# Minibinder mutations against a Pseudomonas DUF3077 domain-containing protein

The target was a DUF3077 domain-containing protein from Pseudomonas.

Target sequence: MNSQNTELGVTPLLTNSSEFHFVGERPFFTVLAGIPVADALREASCFLAAGEAILTKALDGGLSVDEVFGIKLLMATAKALVDSSTAPIQFGNRQGGAK

Starting binder sequence: NEAKELLVEVLLGEFAVEGLLIIALSNDPDVAKKGVKRLFNKFEKIIENIYDDDDDDDEEELEKVKKRLEKKYKKIVKKIKKKAQ

Predicted complex (target, then binder):
Amino acid sequence: MNSQNTELGVTPLLTNSSEFHFVGERPFFTVLAGIPVADALREASCFLAAGEAILTKALDGGLSVDEVFGIKLLMATAKALVDSSTAPIQFGNRQGGAK
Amino acid sequence: NEAKELLVEVLLGEFAVEGLLIIALSNDPDVAKKGVKRLFNKFEKIIENIYDDDDDDDEEELEKVKKRLEKKYKKIVKKIKKKAQ
Repeated sequence: MNSQNTELGVTPLLTNSSEFHFVGERPFFTVLAGIPVADALREASCFLAAGEAILTKALDGGLSVDEVFGIKLLMATAKALVDSSTAPIQFGNRQGGAK
Repeated sequence: NEAKELLVEVLLGEFAVEGLLIIALSNDPDVAKKGVKRLFNKFEKIIENIYDDDDDDDEEELEKVKKRLEKKYKKIVKKIKKKAQ
């Protein structure tokens, strides 16, 4: 039980699924439905902080192809975590993604 | 509330990372400045859509968040100018 998102008598907002990292038309990854939105968004923030730190250190010396790929993946992951959370925040999805 | 605050933090972080990436991938400071300006306008609109115009507390919070976004935008423009030297 995740106590960070549990309050007296209150069910946390939960993510919808969100696919990302497409190769052609096939997604390689998905954000799972039913994750507490607060946890998903905290993870998104961490991924973006990592990307910012890497870019800041590499900005003067240029980026390798692998660094660009890694940063873009961190950003795509963070965006998918956001996309999984926007409708739940707007409409109050608290039932664990029954659909 | 907490979920909305977290969403704002993520959006501000996404803007910062995308802005720095524009700097890193652009060799022309004028192209970089235009790209970052378009990015700023995009994120300002996204942030405006989070808040309800009919709620005075939302309006006050929206102004605070827009100022935070503008501050990050100005930092990125400063980095473009510094790199161009």

Every structure and binding outcome here was predicted by modelling, and none was measured.

1. The first candidate carried L25Y, in helix 1 of the binder, where the leucine only grazed target V68. The outcome was a predicted loss of binding, so the starting design remained the baseline. The mutant could not be placed reliably on the target. The larger, stiffer ring may have fitted poorly, but there were no dependable contacts to confirm this.

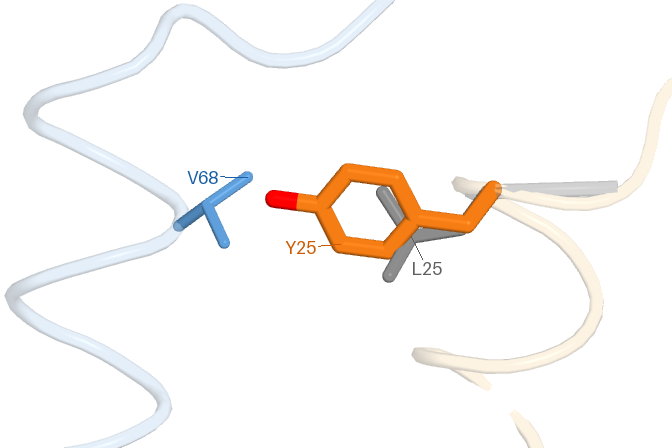
L25Y laid onto the earlier design's pose near target V68, with the old side chain in gray, the new one in orange and the target in blue. The close-ups each come from a single predicted structure, whose polar contacts are dashed; only those that persist from model to model count as bonds in the text.

2. A3L enlarged an alanine near the start of helix 1 that rested against target I89. Per the model, it probably enhanced recognition of the target, and it entered the baseline. The leucine reached target L13, in a loop, and A38, in a helix, while binder L21 gained contact with target I71. The longer nonpolar side chain likely covered hydrophobic surface beyond the reach of alanine.

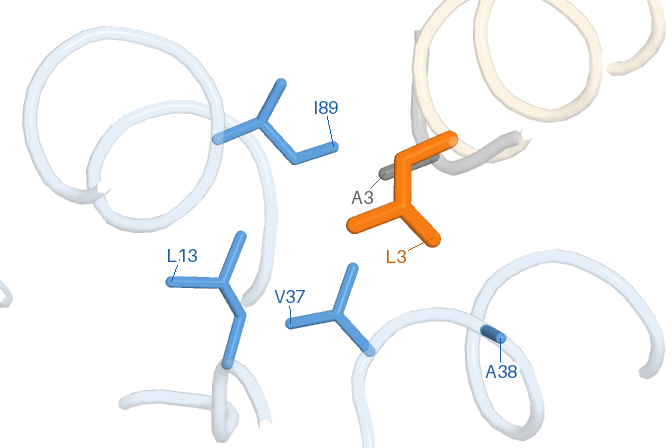
A3L with target L13, V37, A38 and I89.

3. L20V shortened a helix 1 leucine that lay against target E52 and L55. Versus the baseline, this candidate was predicted to bind far worse and was dropped. The valine kept target L55 and met L59 but lost E52, and binder L21 lost target I71. Valine's shorter reach and lower preference for helices may both have contributed.

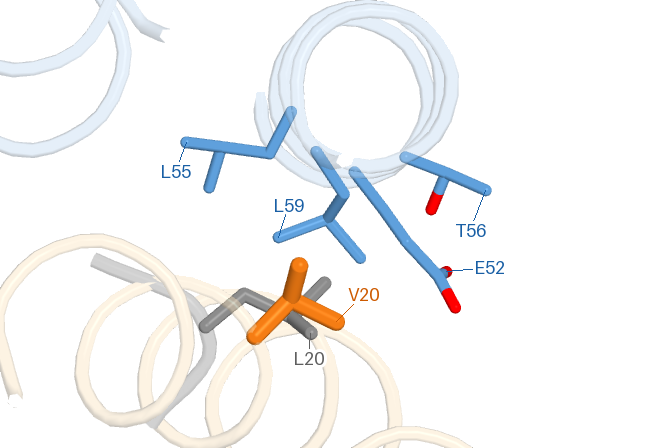
L20V with target E52, L55, T56 and L59.

4. L3K put lysine in place of the recently added leucine, which touched target L13 and A38. The mutation led to a large loss of predicted affinity, and L3 stayed. No dependable binding arrangement emerged. A charged amine was probably costly to bury on this nonpolar patch, consistent with leucine faring better than either alanine or lysine.

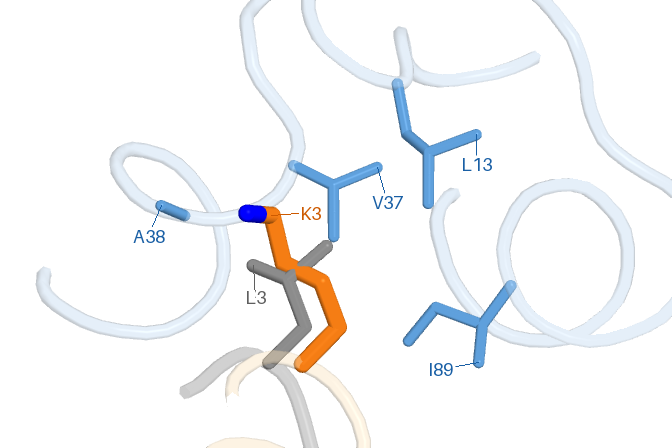
L3K with target L13, V37, A38 and I89.

5. K79F replaced a lysine in binder helix 3 that had only marginal contact with target L59. Modelled against the target, the candidate showed a large loss in affinity and was set aside. Its position on the target was uncertain, so contacts could not explain the result. Placing an aromatic ring near a target leucine did not ensure useful packing.

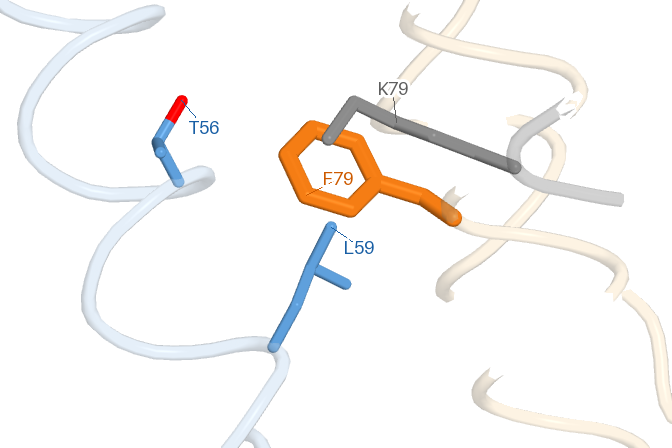
Binder mutation K79F with target T56 and L59.

6. E14R reversed the charge of a glutamate in the middle of helix 1 that leaned on target L48. Following the mutation, predicted binding was sharply reduced, and E14 was retained. The model did not settle on a trustworthy complex. Arginine's bulk, or its positive charge in the vicinity of target K79, could have been responsible.

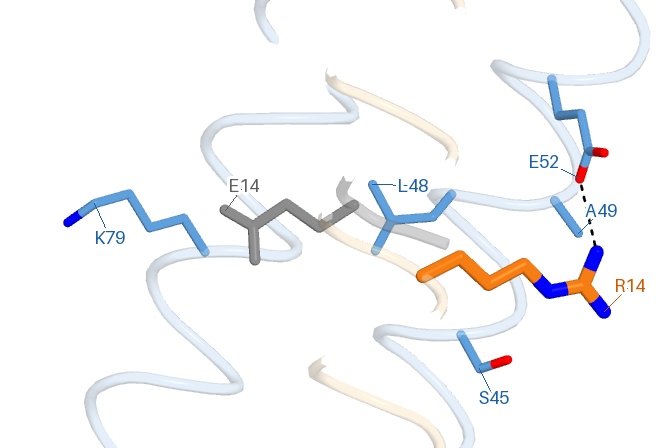
E14R with target S45, L48, A49, E52 and K79.

7. N1R changed the binder's first residue, a loop asparagine with no consistent target contact. The outcome was a loss of computed binding, and the baseline stood. The arginine found no stable partner either, although binder K79 came to rest against target L59. These contacts did not account for the loss.

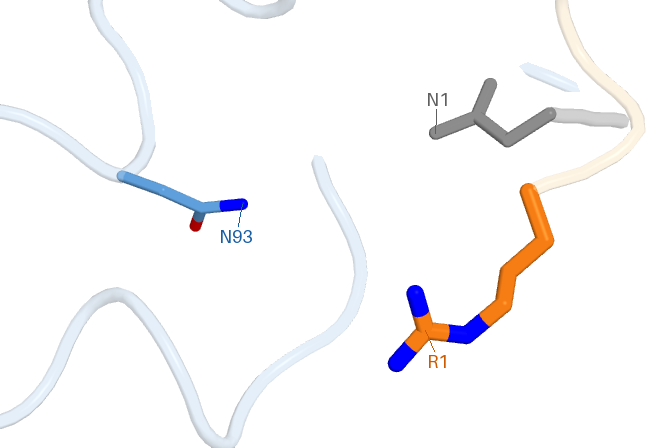
N1R with target N93.

8. L21R introduced a charge where a helix 1 leucine sat among target L55, I71, K72 and M75. Per the model, it probably impaired recognition of the target, so it was not kept. The arginine only skimmed those same residues. Its charged tip likely suited neither the hydrophobic side chains nor the positive charge of target K72.

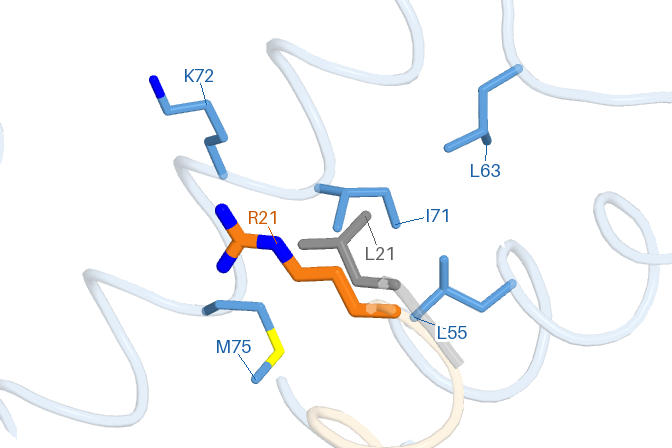
L21R with target L55, L63, I71, K72 and M75.

9. G13Q added a side chain in the middle of helix 1, where glycine had scarcely reached target L48. Versus the baseline, the candidate was predicted to bind far better, and it became the new baseline. The glutamine lay against target S45 and L48 and hydrogen-bonded to both the side chain and the backbone of S45. Elsewhere, binder N49 gained a backbone hydrogen bond with target Q90, while binder V10 lost target A44 and S45, and binder L21 lost target I71. The new bonds and packing apparently outweighed those losses, and replacing a flexible glycine may also have steadied the helix.

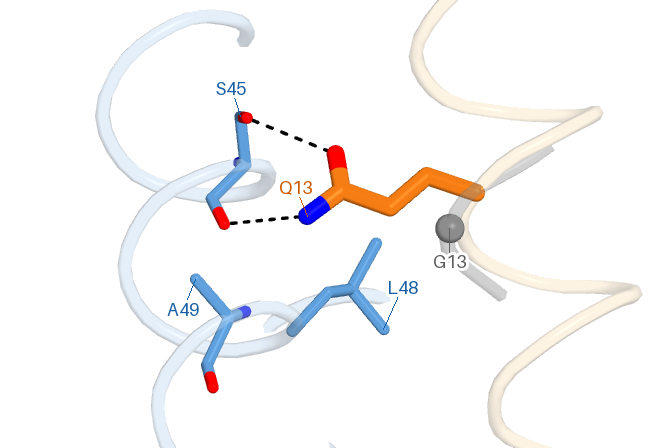
G13Q with target S45, L48 and A49.

10. L6M exchanged a helix 1 leucine touching target A38 and L41 for methionine. Predicted affinity came out about level, so L6 stayed. The methionine held both contacts and extended to target R42. The site seemed to accept either medium-sized hydrophobic residue, with no evident benefit from the added reach.

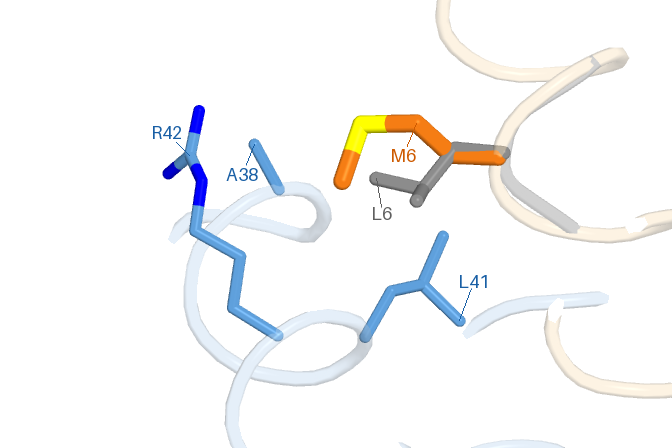
L6M with target A38, L41 and R42.

11. V17I enlarged a helix 1 valine nestled against target L48, E52 and M75. Assessed against the target, the candidate lost predicted affinity and was dropped. The isoleucine had the same partners, while binder V10 gained target V82 and binder L21 gained target K72. The contacts gave no clear reason for the loss, though the extra bulk may have crowded a site that valine already filled.

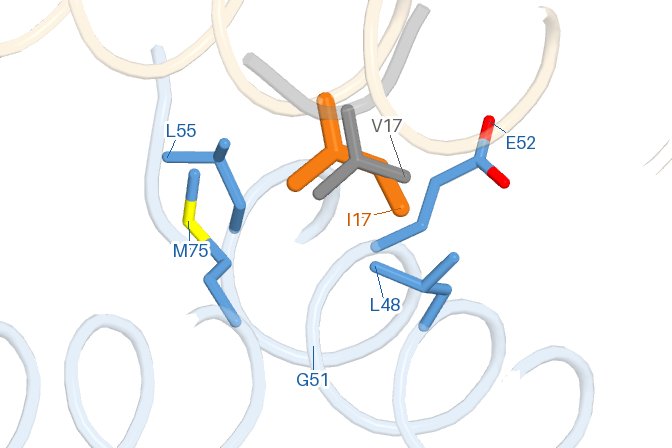
V17I with target L48, G51, E52, L55 and M75.

12. L11R replaced a helix 1 leucine that rested on target V82. Following the mutation, modelled binding was greatly reduced, and L11 was retained. The arginine still touched target V82 and formed a salt bridge with target D83, while binder V10 and L21 gained target V82 and K72, respectively. The salt bridge possibly failed to repay the cost of pulling a charged group out of water beside a nonpolar surface.

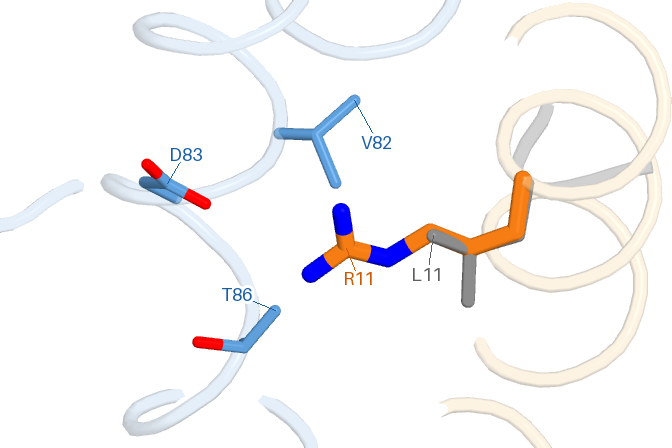
L11R with target V82, D83 and T86.

13. N49D placed a negative charge in binder helix 2, at the asparagine that made a backbone hydrogen bond with target Q90. The outcome was no real change in predicted binding, and the baseline kept N49. The aspartate preserved the bond, presumably because a backbone interaction depended little on which of these similarly shaped side chains was present.

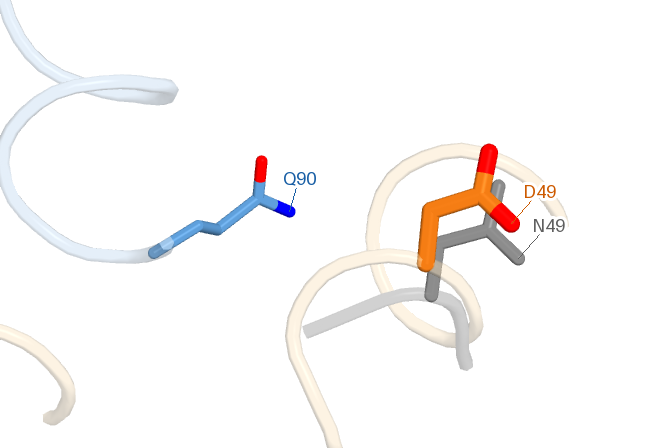
N49D with target Q90.

14. A24V enlarged an alanine late in helix 1 that lightly brushed target L55, L59 and L63. Per the model, it probably enhanced recognition of the target, and it was carried forward. The valine made fuller contact with those leucines and also met target A58 and G62. Binder V17 gained target G51, and binder L20 gained target E52. The branched side chain likely filled a hydrophobic hollow that alanine had left partly empty, where a target helix gave way to a loop.

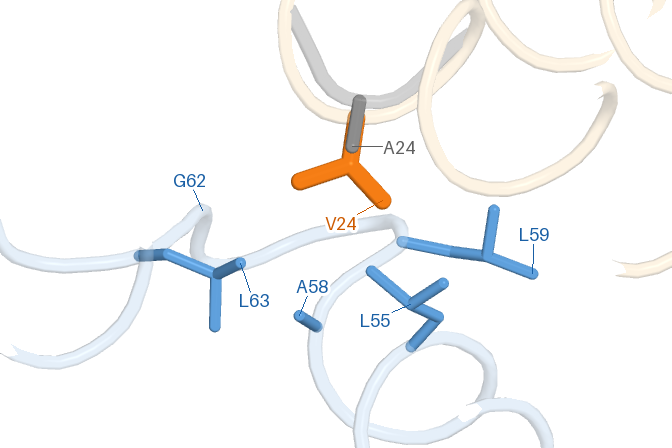
A24V with target L55, A58, L59, G62 and L63.

15. E14Q removed the charge but kept the approximate shape of the helix 1 glutamate lying on target L48. The mutation led to a loss of predicted affinity and was not adopted. The glutamine still touched target L48, so the contacts did not explain the difference. Together with E14R, this suggested that negative charge was useful here, perhaps through attraction to target K79, although no salt bridge was seen.

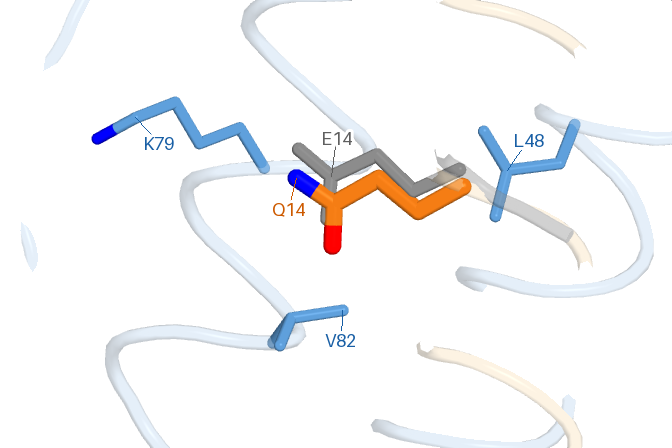
E14Q with target L48, K79 and V82.

16. L21Y put an aromatic ring in place of the helix 1 leucine that by then touched target L55 and M75. Modelled against the target, the candidate showed essentially unchanged affinity, and L21 stayed. The tyrosine kept those partners and added target I71 and K72, but binder V17 lost target G51 and binder L25 lost target V68. The local gains may have been cancelled by looser packing on either side.

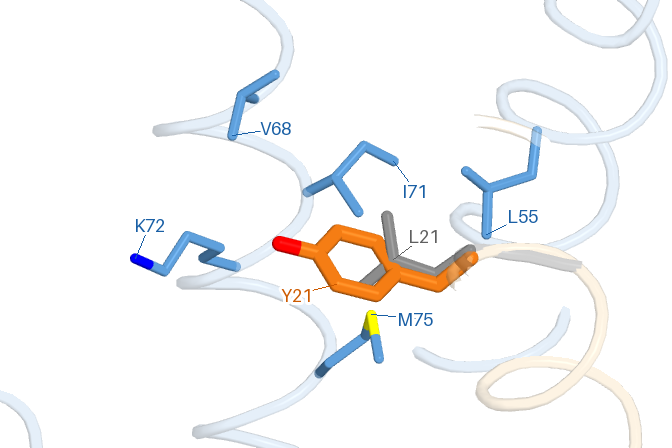
L21Y with target L55, V68, I71, K72 and M75.

17. V65A trimmed a valine in binder helix 3 that had no persistent contact with the target. Following the mutation, predicted binding was about the same, and the baseline was unchanged. The alanine also stayed out of the interface, which probably explained the tolerance. Binder V17 and L25 lost target G51 and V68, respectively, at no evident cost, which cast some doubt on how much those contacts had mattered for L21Y.

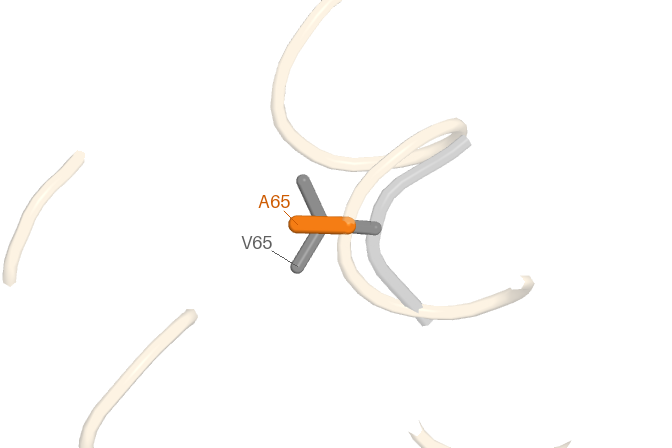
V65A, with no target residue close enough to be drawn.

18. L7K placed lysine at a helix 1 leucine bordered by target L41, T86 and I89. The outcome was a large predicted loss of binding, and L7 was retained. The mutant had no reliably modelled placement on the target. As with L3K, the likely cause was a charge introduced into a mostly hydrophobic site.

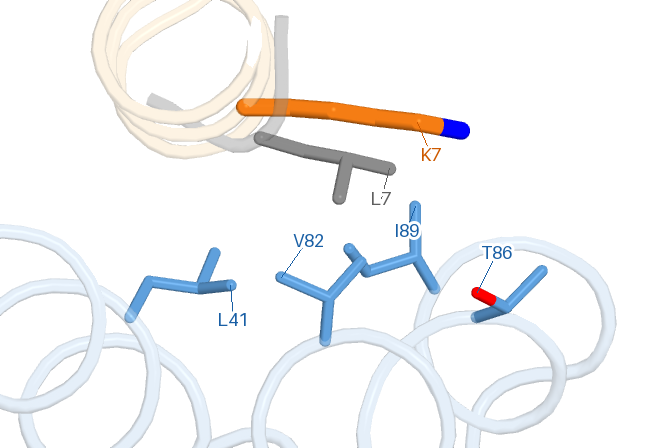
L7K with target L41, V82, T86 and I89.

The best design overall was candidate 14, which combined A3L, G13Q and A24V. It was predicted to bind far better than the starting design, and its interface was modelled with confidence.

Final binder sequence: NELKELLVEVLLQEFAVEGLLIIVLSNDPDVAKKGVKRLFNKFEKIIENIYDDDDDDDEEELEKVKKRLEKKYKKIVKKIKKKAQ

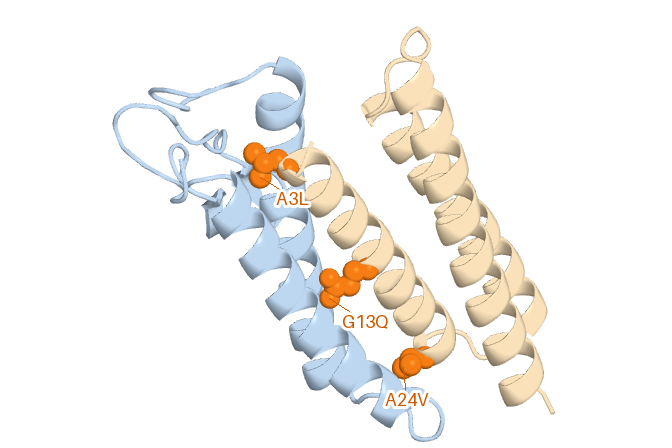
The whole final complex, with the target in pale blue, the binder in pale orange and the side chains that differ from the start as orange spheres.

The predictions favored a binder that presented a long, mostly hydrophobic face of helix 1 to the target. Near its start, leucine suited binder position 3 (against target L13, A38 and I89), position 7 (target L41, T86 and I89) and position 11 (target V82), while position 6 accepted leucine or methionine. Farther along, side chain size had to match each site. Valine was preferred to isoleucine at binder position 17, leucine to valine at 20, and valine to alanine at 24, facing target L55, L59 and L63. Binder position 21 accepted leucine or tyrosine against target L55 and M75.

In the middle of the helix, the predictions favored particular polar residues: glutamine at binder position 13, hydrogen-bonded to target S45, and glutamate at 14, beside target L48. Every improvement came from enlarging a glycine or alanine that already faced the target.

The modelled results argued against positive charge at binder positions 3, 7, 11, 14 and 21, even where a salt bridge formed, and against neutralizing binder E14. They also disfavored L25Y, K79F and N1R at the margins, for less clear reasons. Extra contacts alone did not reliably signal better predicted binding.